A binder for this site has to cover exposed aromatic and aliphatic side chains while accommodating the arginines, histidines and glutamates among them. The target is an AraC/XylS-type helix-turn-helix domain-containing protein from Niastella, and the binder is a nanobody. All structures and binding changes here are computed predictions, and none is an experimental observation.

Target sequence: MNDIQFSREDVQLFHAIRGKVEKEFKEKLPYTSLVRTFCVNDHELRHGFVHFFGQTIRDYQEELRMQYACELMQANPGMSMQEVAFEAGYNERSTFYRAFSRLRRMTPGEWKRRNIKSK

Starting nanobody: QVQLVETGGGLVQPGGSLKLSCAASGSIFRFYMMGWYRQAPGKQRELVATMFIKGGTFSEDSVKGRFTISRDNAKNTVYLQMNSLKPEDTAVYYCNAERLLPGRSDYWGQGTQVTVSS

Folding the sequences together gives this model.
């Protein structure tokens, strides 16, 4: 039996936080802004999100950015990698490349070649 | 692909108990929030209870204190222990697995009938 039972208010809160991240993943989402927006403390924000969703807010945001980058490359084969990076919310192409390679285990260019051909 | 199979429904008198089971294919609990929903005749499907990724739970007010969601990780199975059953609990009960990542499908079982009748 699990010892933690959440209130309806807790459930509504963390789904609202998830929704904001899903809507605004391309923007900066500093934890200080989330704390103010949802009227929670930093500890509750961080630990609650992991408890509900199994990953940190930052990790979730980065996965959303990678998923969106993949969608952009499929829909727009002529888009440059710099354009893809900026549209996915990265200020620098190198930061995008490092994140993409970590999360997809290949470069964005290699991913594009493999997945456009599979289309 | 995740497959969900509910068992444990049946006919029971008011005040009785039932334990529903939802067996899932594969190791599901690291990636899915599990839920029990129910749908009475002529009504919309409603959430009954949820188990979140790290094992915390939520139960709707109408069943709080009477229904308990739990899981057995080794059997890849989620349960709903239903006590002090009332005629208004009569419904088809569905198991649901909701993945966190956007663009992924939820999975639903076929449902199991629970009937509470004097």
């Amino acid at each position: 039996m699990n010892d933690i039972q959440f209130s309806r208010e807790d459930v509504q809160l963390f789904h609202a936080i998830r929704g904001k991240v899903e809507k605004e993943f391309k923007e900066k989402l500093p934890y200080t802004s989330l704390v103010r927006t949802f009227c929670v403390n930093d500890h509750e924000l961080r630990h609650g999100f992991v408890h509900f969703f199994g990953q940190t807010i930052r990790d979730y945001q980065e996965e959303l950015r990678m998923q969106y980058a993949c969608e952009l490359m499929q829909a727009n084969p002529g888009m440059s990698m710099q354009e893809v990076a900026f549209e996915a919310g990265y200020n620098e192409r190198s930061t995008f490349y490092r994140a993409f390679s970590r999360l997809r285990r290949m470069t964005p260019g290699e991913w594009k070649r493999r997945n456009i051909k599979s289309k | 692909q995740v497959q969900l199979v509910e068992t444990g429904g049946g006919l029971v008198q008011p005040g009785g108990s039932l334990k529903l089971s939802c067996a899932a294919s594969g190791s599901i609990f690291r990636f899915y929030m599990m839920g029990w929903y129910r749908q009475a005749p002529g009504k919309q499907r409603e959430l009954v209870a949820t188990m979140f990724i790290k094992g915390g739970t939520f139960s709707e007010d109408s069943v709080k204190g009477r229904f308990t969601i739990s899981r057995d990780n080794a059997k890849n199975t989620v349960y709903l222990q239903m006590n002090s059953l009332k005629p208004e609990d009569t419904a088809v009960y569905y198991c649901n697995a909701e993945r966190l990542l956007p663009g992924r499908s939820d999975y639903w079982g076929q449902g199991t009938q629970v009937t509470v009748s004097s």

Numbering runs sequentially along each chain, without an antibody scheme. Swaps are always in the binder, and each variant is compared with the reference, the best design so far. Initially, the binder's CDR2 lies against the target's N-terminal loop and the stretch from Val50 to Gly54, while CDR3 reaches from target Arg18 to Gln67.

Problem: Assume Lys54Trp and Gly56Glu are introduced in CDR2. Is binding predicted to drop?

Solution: Yes, sharply, so the reference stays. Originally, binder Lys54 packs against target Val50 and His51, and both swapped positions hydrogen-bond to that histidine through their backbones. The variant has no reliable pose. Added bulk may crowd this close approach, but either swap could be responsible.

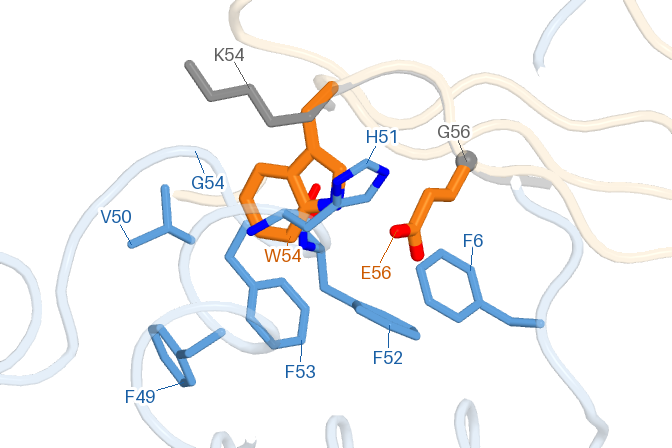
Lys54Trp and Gly56Glu laid onto the reference pose near target Val50, His51 and Phe52, with old side chains gray, new ones orange and target residues blue. Dashes in these pictures mark polar contacts in a single prediction; only those that persist from model to model count as bonds in the text.

Problem: What consequence do Gly56Ser in CDR2 and Leu100Ile in CDR3 have for binding?

Solution: Predicted binding becomes much weaker, and neither is kept. Binder Leu100 rests on target Arg18 and Phe53 in the reference, but the variant cannot be placed with confidence. Even small changes might disturb the fit, whether by replacing flexible glycine or by moving leucine's branch nearer the backbone.

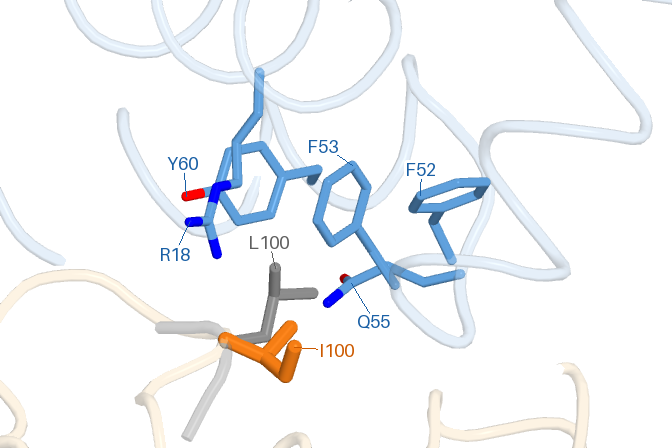
Leu100Ile with target Arg18, Phe53, Gln55 and Tyr60.

Problem: Evaluate the effect of Phe52Tyr in CDR2 and Arg99Gly in CDR3 on affinity.

Solution: Predicted affinity increases, and this variant becomes the reference. Binder Phe52 sits against target Phe6, Val11 and Phe52. Tyrosine keeps both aromatic partners and adds packing and a hydrogen bond with target His15, although binder positions 54 and 56 lose their bonds to target His51. Position 99 only grazes target Arg18 before and after. The new hydroxyl and the removal of a positive charge near that arginine are both plausible contributors.

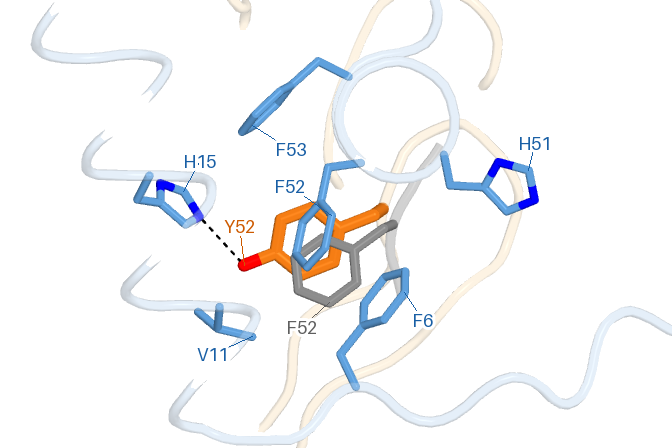
Phe52Tyr among target Phe6, Val11, His15 and Phe52.

Problem: Should Gly55Asn in CDR2 and Gly99Asp in CDR3 go into the affinity-maturation round?

Solution: No, they are predicted to undermine binding. Binder Asn55 just brushes target Ile4, where glycine has no lasting contact, and Asp99 forms no salt bridge with target Arg18. Binder Met33 shifts from target Phe53 to His15, and binder Arg104 comes close to the like-charged target Arg18. Replacing the glycines may reshape the loops unfavorably.

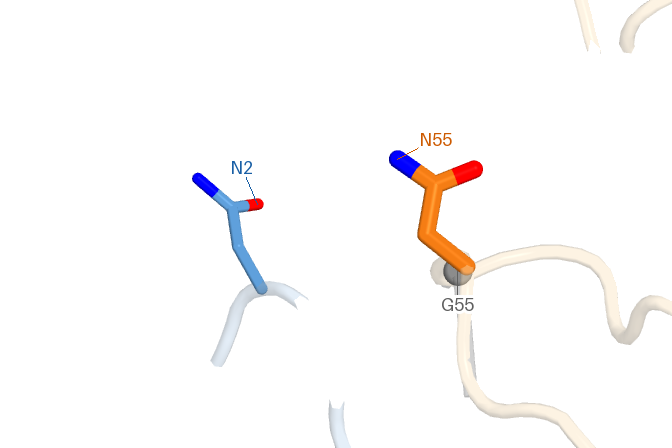
Gly55Asn with target Asn2.

Problem: Assume Gly56Thr in CDR2 and Leu101Ser in CDR3 are made. Is binding expected to drop?

Solution: Yes, steeply, and both are discarded. Binder Thr56 gains on glycine's light touch, packing against target Ile4, Gln5 and Phe6 and hydrogen-bonding to His51. However, binder Leu101 covers target Tyr60, Glu63, Leu64 and Gln67, whereas serine scarcely reaches Glu63. The lost nonpolar cover may outweigh the new contacts, or threonine may carry its own cost.

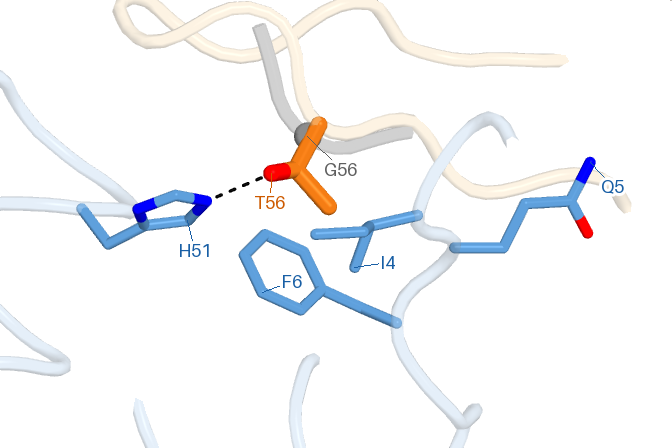
Gly56Thr beside target Ile4, Gln5, Phe6 and His51.

Problem: What do Met33Gln in CDR1 and Gly56Asn in CDR2 do to binding?

Solution: Modelled binding becomes far weaker, leaving the reference unchanged. No dependable pose emerges. Binder Met33 normally lies on target Phe53, which a polar amide probably suits less well. Binder Gly56 only skims target Ile4 and Phe6, yet every replacement so far accompanies a large decline, so its backbone freedom may matter.

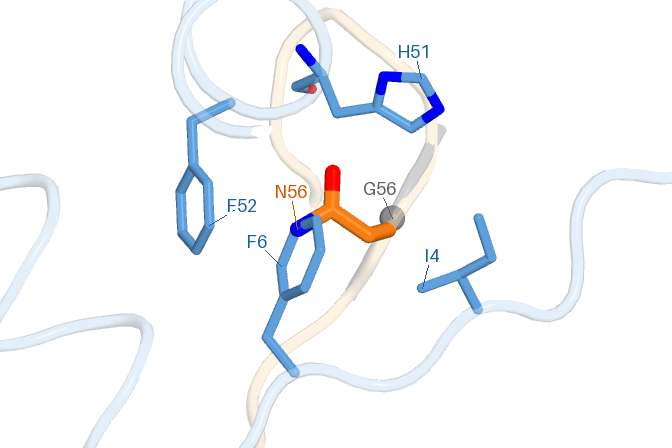
Gly56Asn laid onto the reference pose near target Ile4, Phe6 and His51.

Problem: Evaluate Ile53Thr in CDR2 together with Gly99Asp in CDR3.

Solution: Computed affinity decreases, so the pair is dropped. Binder Ile53 packs against target Phe53 and Gly54, and threonine exchanges that for a hydrogen bond to the Gly54 backbone. Binder Asp99 again finds no steady partner. A polar bond may be poor payment for lost aromatic contact, though the aspartate could also explain the decline.

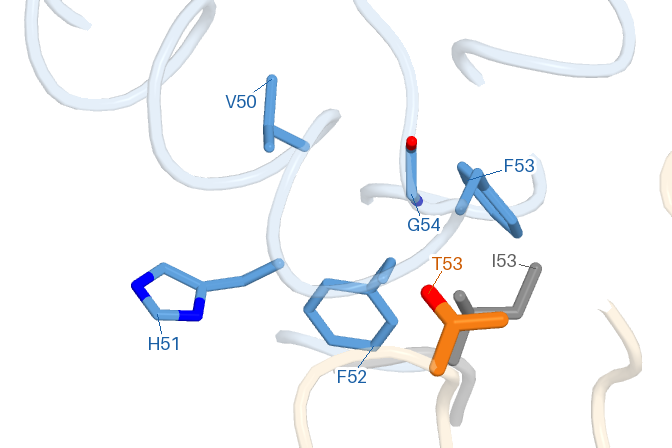
Ile53Thr beside target Phe52, Phe53 and Gly54.

Problem: Do Tyr52Arg in CDR2 and Pro102Tyr in CDR3 belong in the maturation round?

Solution: No, they are predicted to damage binding badly. The variant lacks a trustworthy pose. Arginine puts a charge where binder Tyr52 meets target Phe6, His15 and Phe52. The other swap removes a rigid proline that touches target Glu22 and Leu64 and makes a backbone hydrogen bond to Gln67. Either change could unseat the binder.

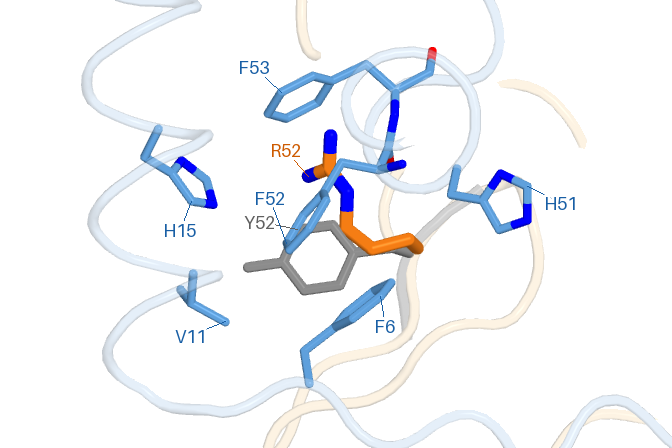
Tyr52Arg laid onto the reference pose among target Phe6, Val11, His15 and Phe52.

Problem: Suppose Met33Ala in CDR1 and Lys54Ala in CDR2 are introduced. Is binding predicted to fall?

Solution: Yes, by a wide margin, and the reference holds. Binder Ala33 no longer reaches target Phe53, and Ala54 keeps target His51 but gives up Val50 and Gly54. Binder Tyr52 also loses its hold on target His15. The longer side chains probably supply packing that also steadies their neighbors.

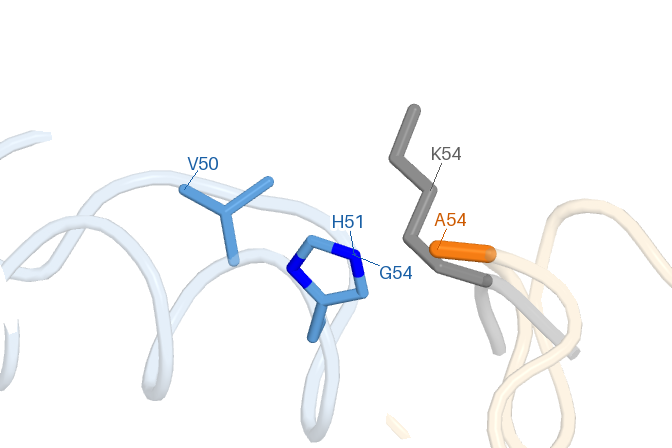
Lys54Ala with target Val50, His51 and Gly54.

Problem: What consequence do Ile53Ala in CDR2 and Gly103Ser in CDR3 have for binding?

Solution: Predicted binding becomes stronger, and both join the reference. Binder Ala53 gives up target Gly54 but still packs on Phe53 and forms a backbone-to-backbone hydrogen bond with target Phe52. Binder Lys54 regains its backbone bond to target His51, and Tyr52 adds target Val11. The smaller side chain may let CDR2 settle closer. Binder Ser103 only brushes target Gln67, where glycine has no steady contact, but its contribution cannot be excluded.

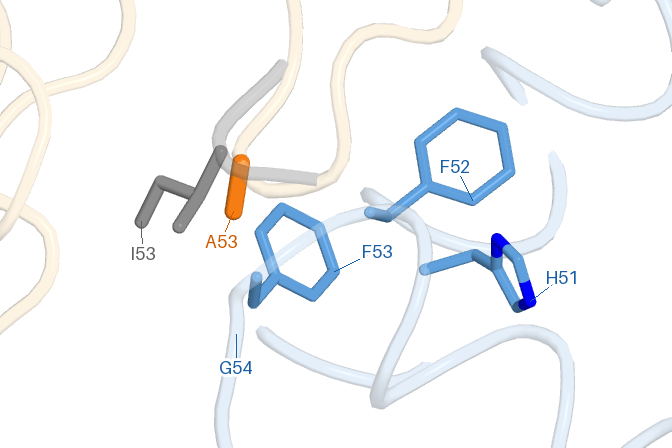
Ile53Ala beside target His51, Phe52, Phe53 and Gly54.

Problem: Evaluate the effect of Tyr52Asp in CDR2 and Leu100Gln in CDR3 on affinity.

Solution: Modelled affinity decreases greatly, and neither swap is retained. No convincing pose is found. Binder Tyr52 covers target Phe6, Val11, His15 and Phe52, while Leu100 lies on target Phe53. A short carboxylate and a polar amide are probably poor substitutes on this largely nonpolar surface.

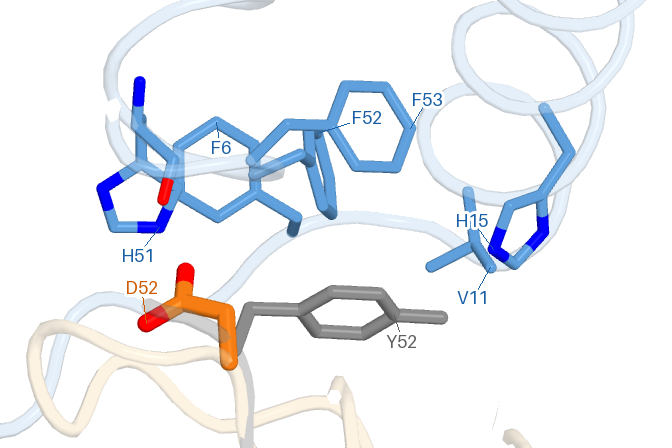
Tyr52Asp among target Phe6, Val11, His15 and Phe52.

Problem: Should Ala53Thr and Thr57Leu, both in CDR2, be taken forward?

Solution: No, they are predicted to weaken binding severely. Binder Leu57 preserves the backbone bonds to target Ile4 and Phe6 and adds packing on Asp3. Binder Thr53, however, only grazes target Phe52, Phe53 and Gly54, and the backbone bonds from binder positions 53 and 54 disappear. Threonine's polar branch may fit poorly here, although leucine's effect is not isolated.

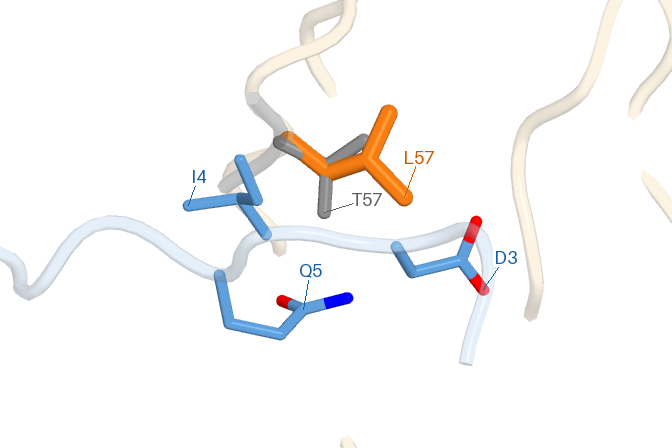
Thr57Leu beside target Asp3, Ile4 and Gln5.

Problem: Assume Leu101Pro and Arg104His are introduced in CDR3. Is binding predicted to drop?

Solution: No, it is predicted to rise, making this the new reference. Binder Leu101 by now touches the target only lightly, whereas proline packs against target Tyr60, Glu63 and Leu64 and makes a backbone hydrogen bond to Gln55. Binder His104 rests on target Gln67, giving up arginine's salt bridge with target Glu22 but also its closeness to Arg18. A stiffer loop and reduced charge repulsion may both help.

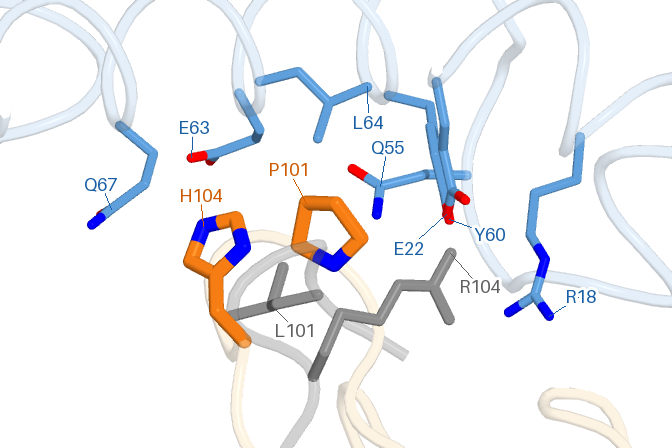
Leu101Pro and Arg104His with target Arg18, Glu22, Gln55, Tyr60, Glu63, Leu64 and Gln67.

Problem: How do Phe31Ile in CDR1 and Lys54Met in CDR2 affect binding?

Solution: Computed binding becomes weaker, so the reference stands. Binder position 31 has no stable contact either way. Binder Met54 keeps the packing and backbone bond with target His51 but trades Val50 for Met1. Binder Tyr32 gains target Arg18 and Phe53, while Met33 loses target Phe53 and Tyr52 loses packing on target Val11 and His15. These shifts may be the cost, but the contacts do not show which swap causes them.

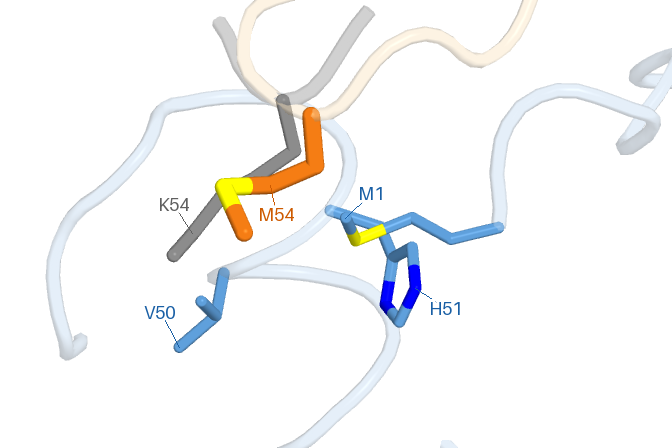
Lys54Met with target Met1, Val50 and His51.

Problem: Evaluate Met33Ile in CDR1 combined with Tyr52Ile in CDR2.

Solution: Predicted affinity falls a long way, and both are set aside. The pose becomes uncertain. Isoleucine lacks methionine's flexible reach toward target Phe53 and tyrosine's ring and hydroxyl beside target His15. Hydrophobicity alone appears insufficient for at least one of these positions.

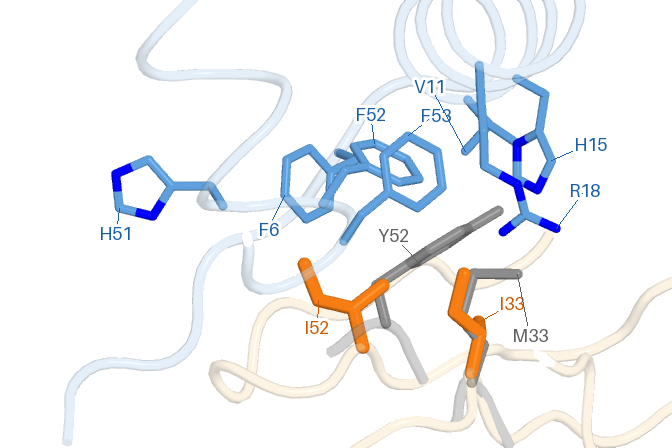
Tyr52Ile and Met33Ile with target Phe6, Val11, His15, Phe52 and Phe53.

Problem: Should Tyr52Leu in CDR2 and Pro102Lys in CDR3 enter the maturation round?

Solution: No, binding is predicted to suffer heavily. The variant has no credible pose. Binder Pro102 packs against target Glu63, and although lysine could in principle pair with that acid, it would loosen the loop. Leucine cannot reproduce binder Tyr52's hydrogen bond to target His15. Every nonaromatic replacement at position 52 accompanies the loss of a reliable pose, which suggests that the ring matters.

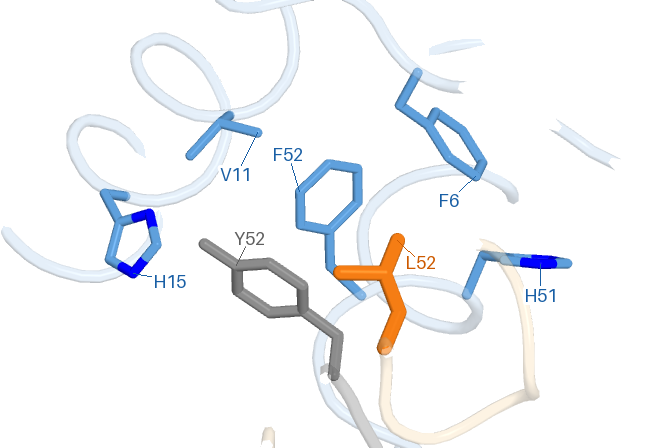
Tyr52Leu among target Phe6, Val11, His15 and Phe52.

The best design overall carries Phe52Tyr, Ile53Ala, Arg99Gly, Leu101Pro, Gly103Ser and Arg104His. It has a confidently modelled interface and is predicted to bind far better than the starting nanobody.

Final sequence: QVQLVETGGGLVQPGGSLKLSCAASGSIFRFYMMGWYRQAPGKQRELVATMYAKGGTFSEDSVKGRFTISRDNAKNTVYLQMNSLKPEDTAVYYCNAEGLPPSHSDYWGQGTQVTVSS

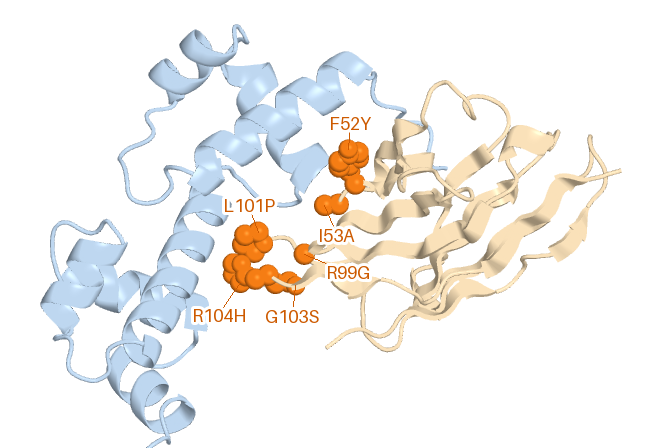
The whole final complex, with the target pale blue, the binder pale orange and side chains that differ from the start as orange spheres.

For this target, the predictions favor an aromatic residue at binder position 52, particularly tyrosine, which covers target Phe6, Val11 and Phe52 and hydrogen-bonds to His15. They favor a close CDR2 backbone, with small Ala53, long Lys54 and Thr57 bonding to target Phe52, His51 and the Ile4 to Phe6 stretch, respectively. Nonpolar binder Met33 and Leu100 cover target Phe53, and compact Pro101 and Pro102 suit the helix bearing target Tyr60, Glu63 and Leu64.

Other contacts persist without being tested: binder Phe58 packs on target Ser7, Arg8 and Val11, framework Glu60 and Asp61 pair with target Arg8, and binder Glu98 pairs with target Arg18.

Because every swap comes with a partner, the cautions are inferences. In the binder, the predictions argue against replacing Gly56 or Met33, removing the ring at 52, and placing threonine at 53 or aspartate at 99. They also disfavor polar side chains at 100 and 101 and positive charge close to target Arg18.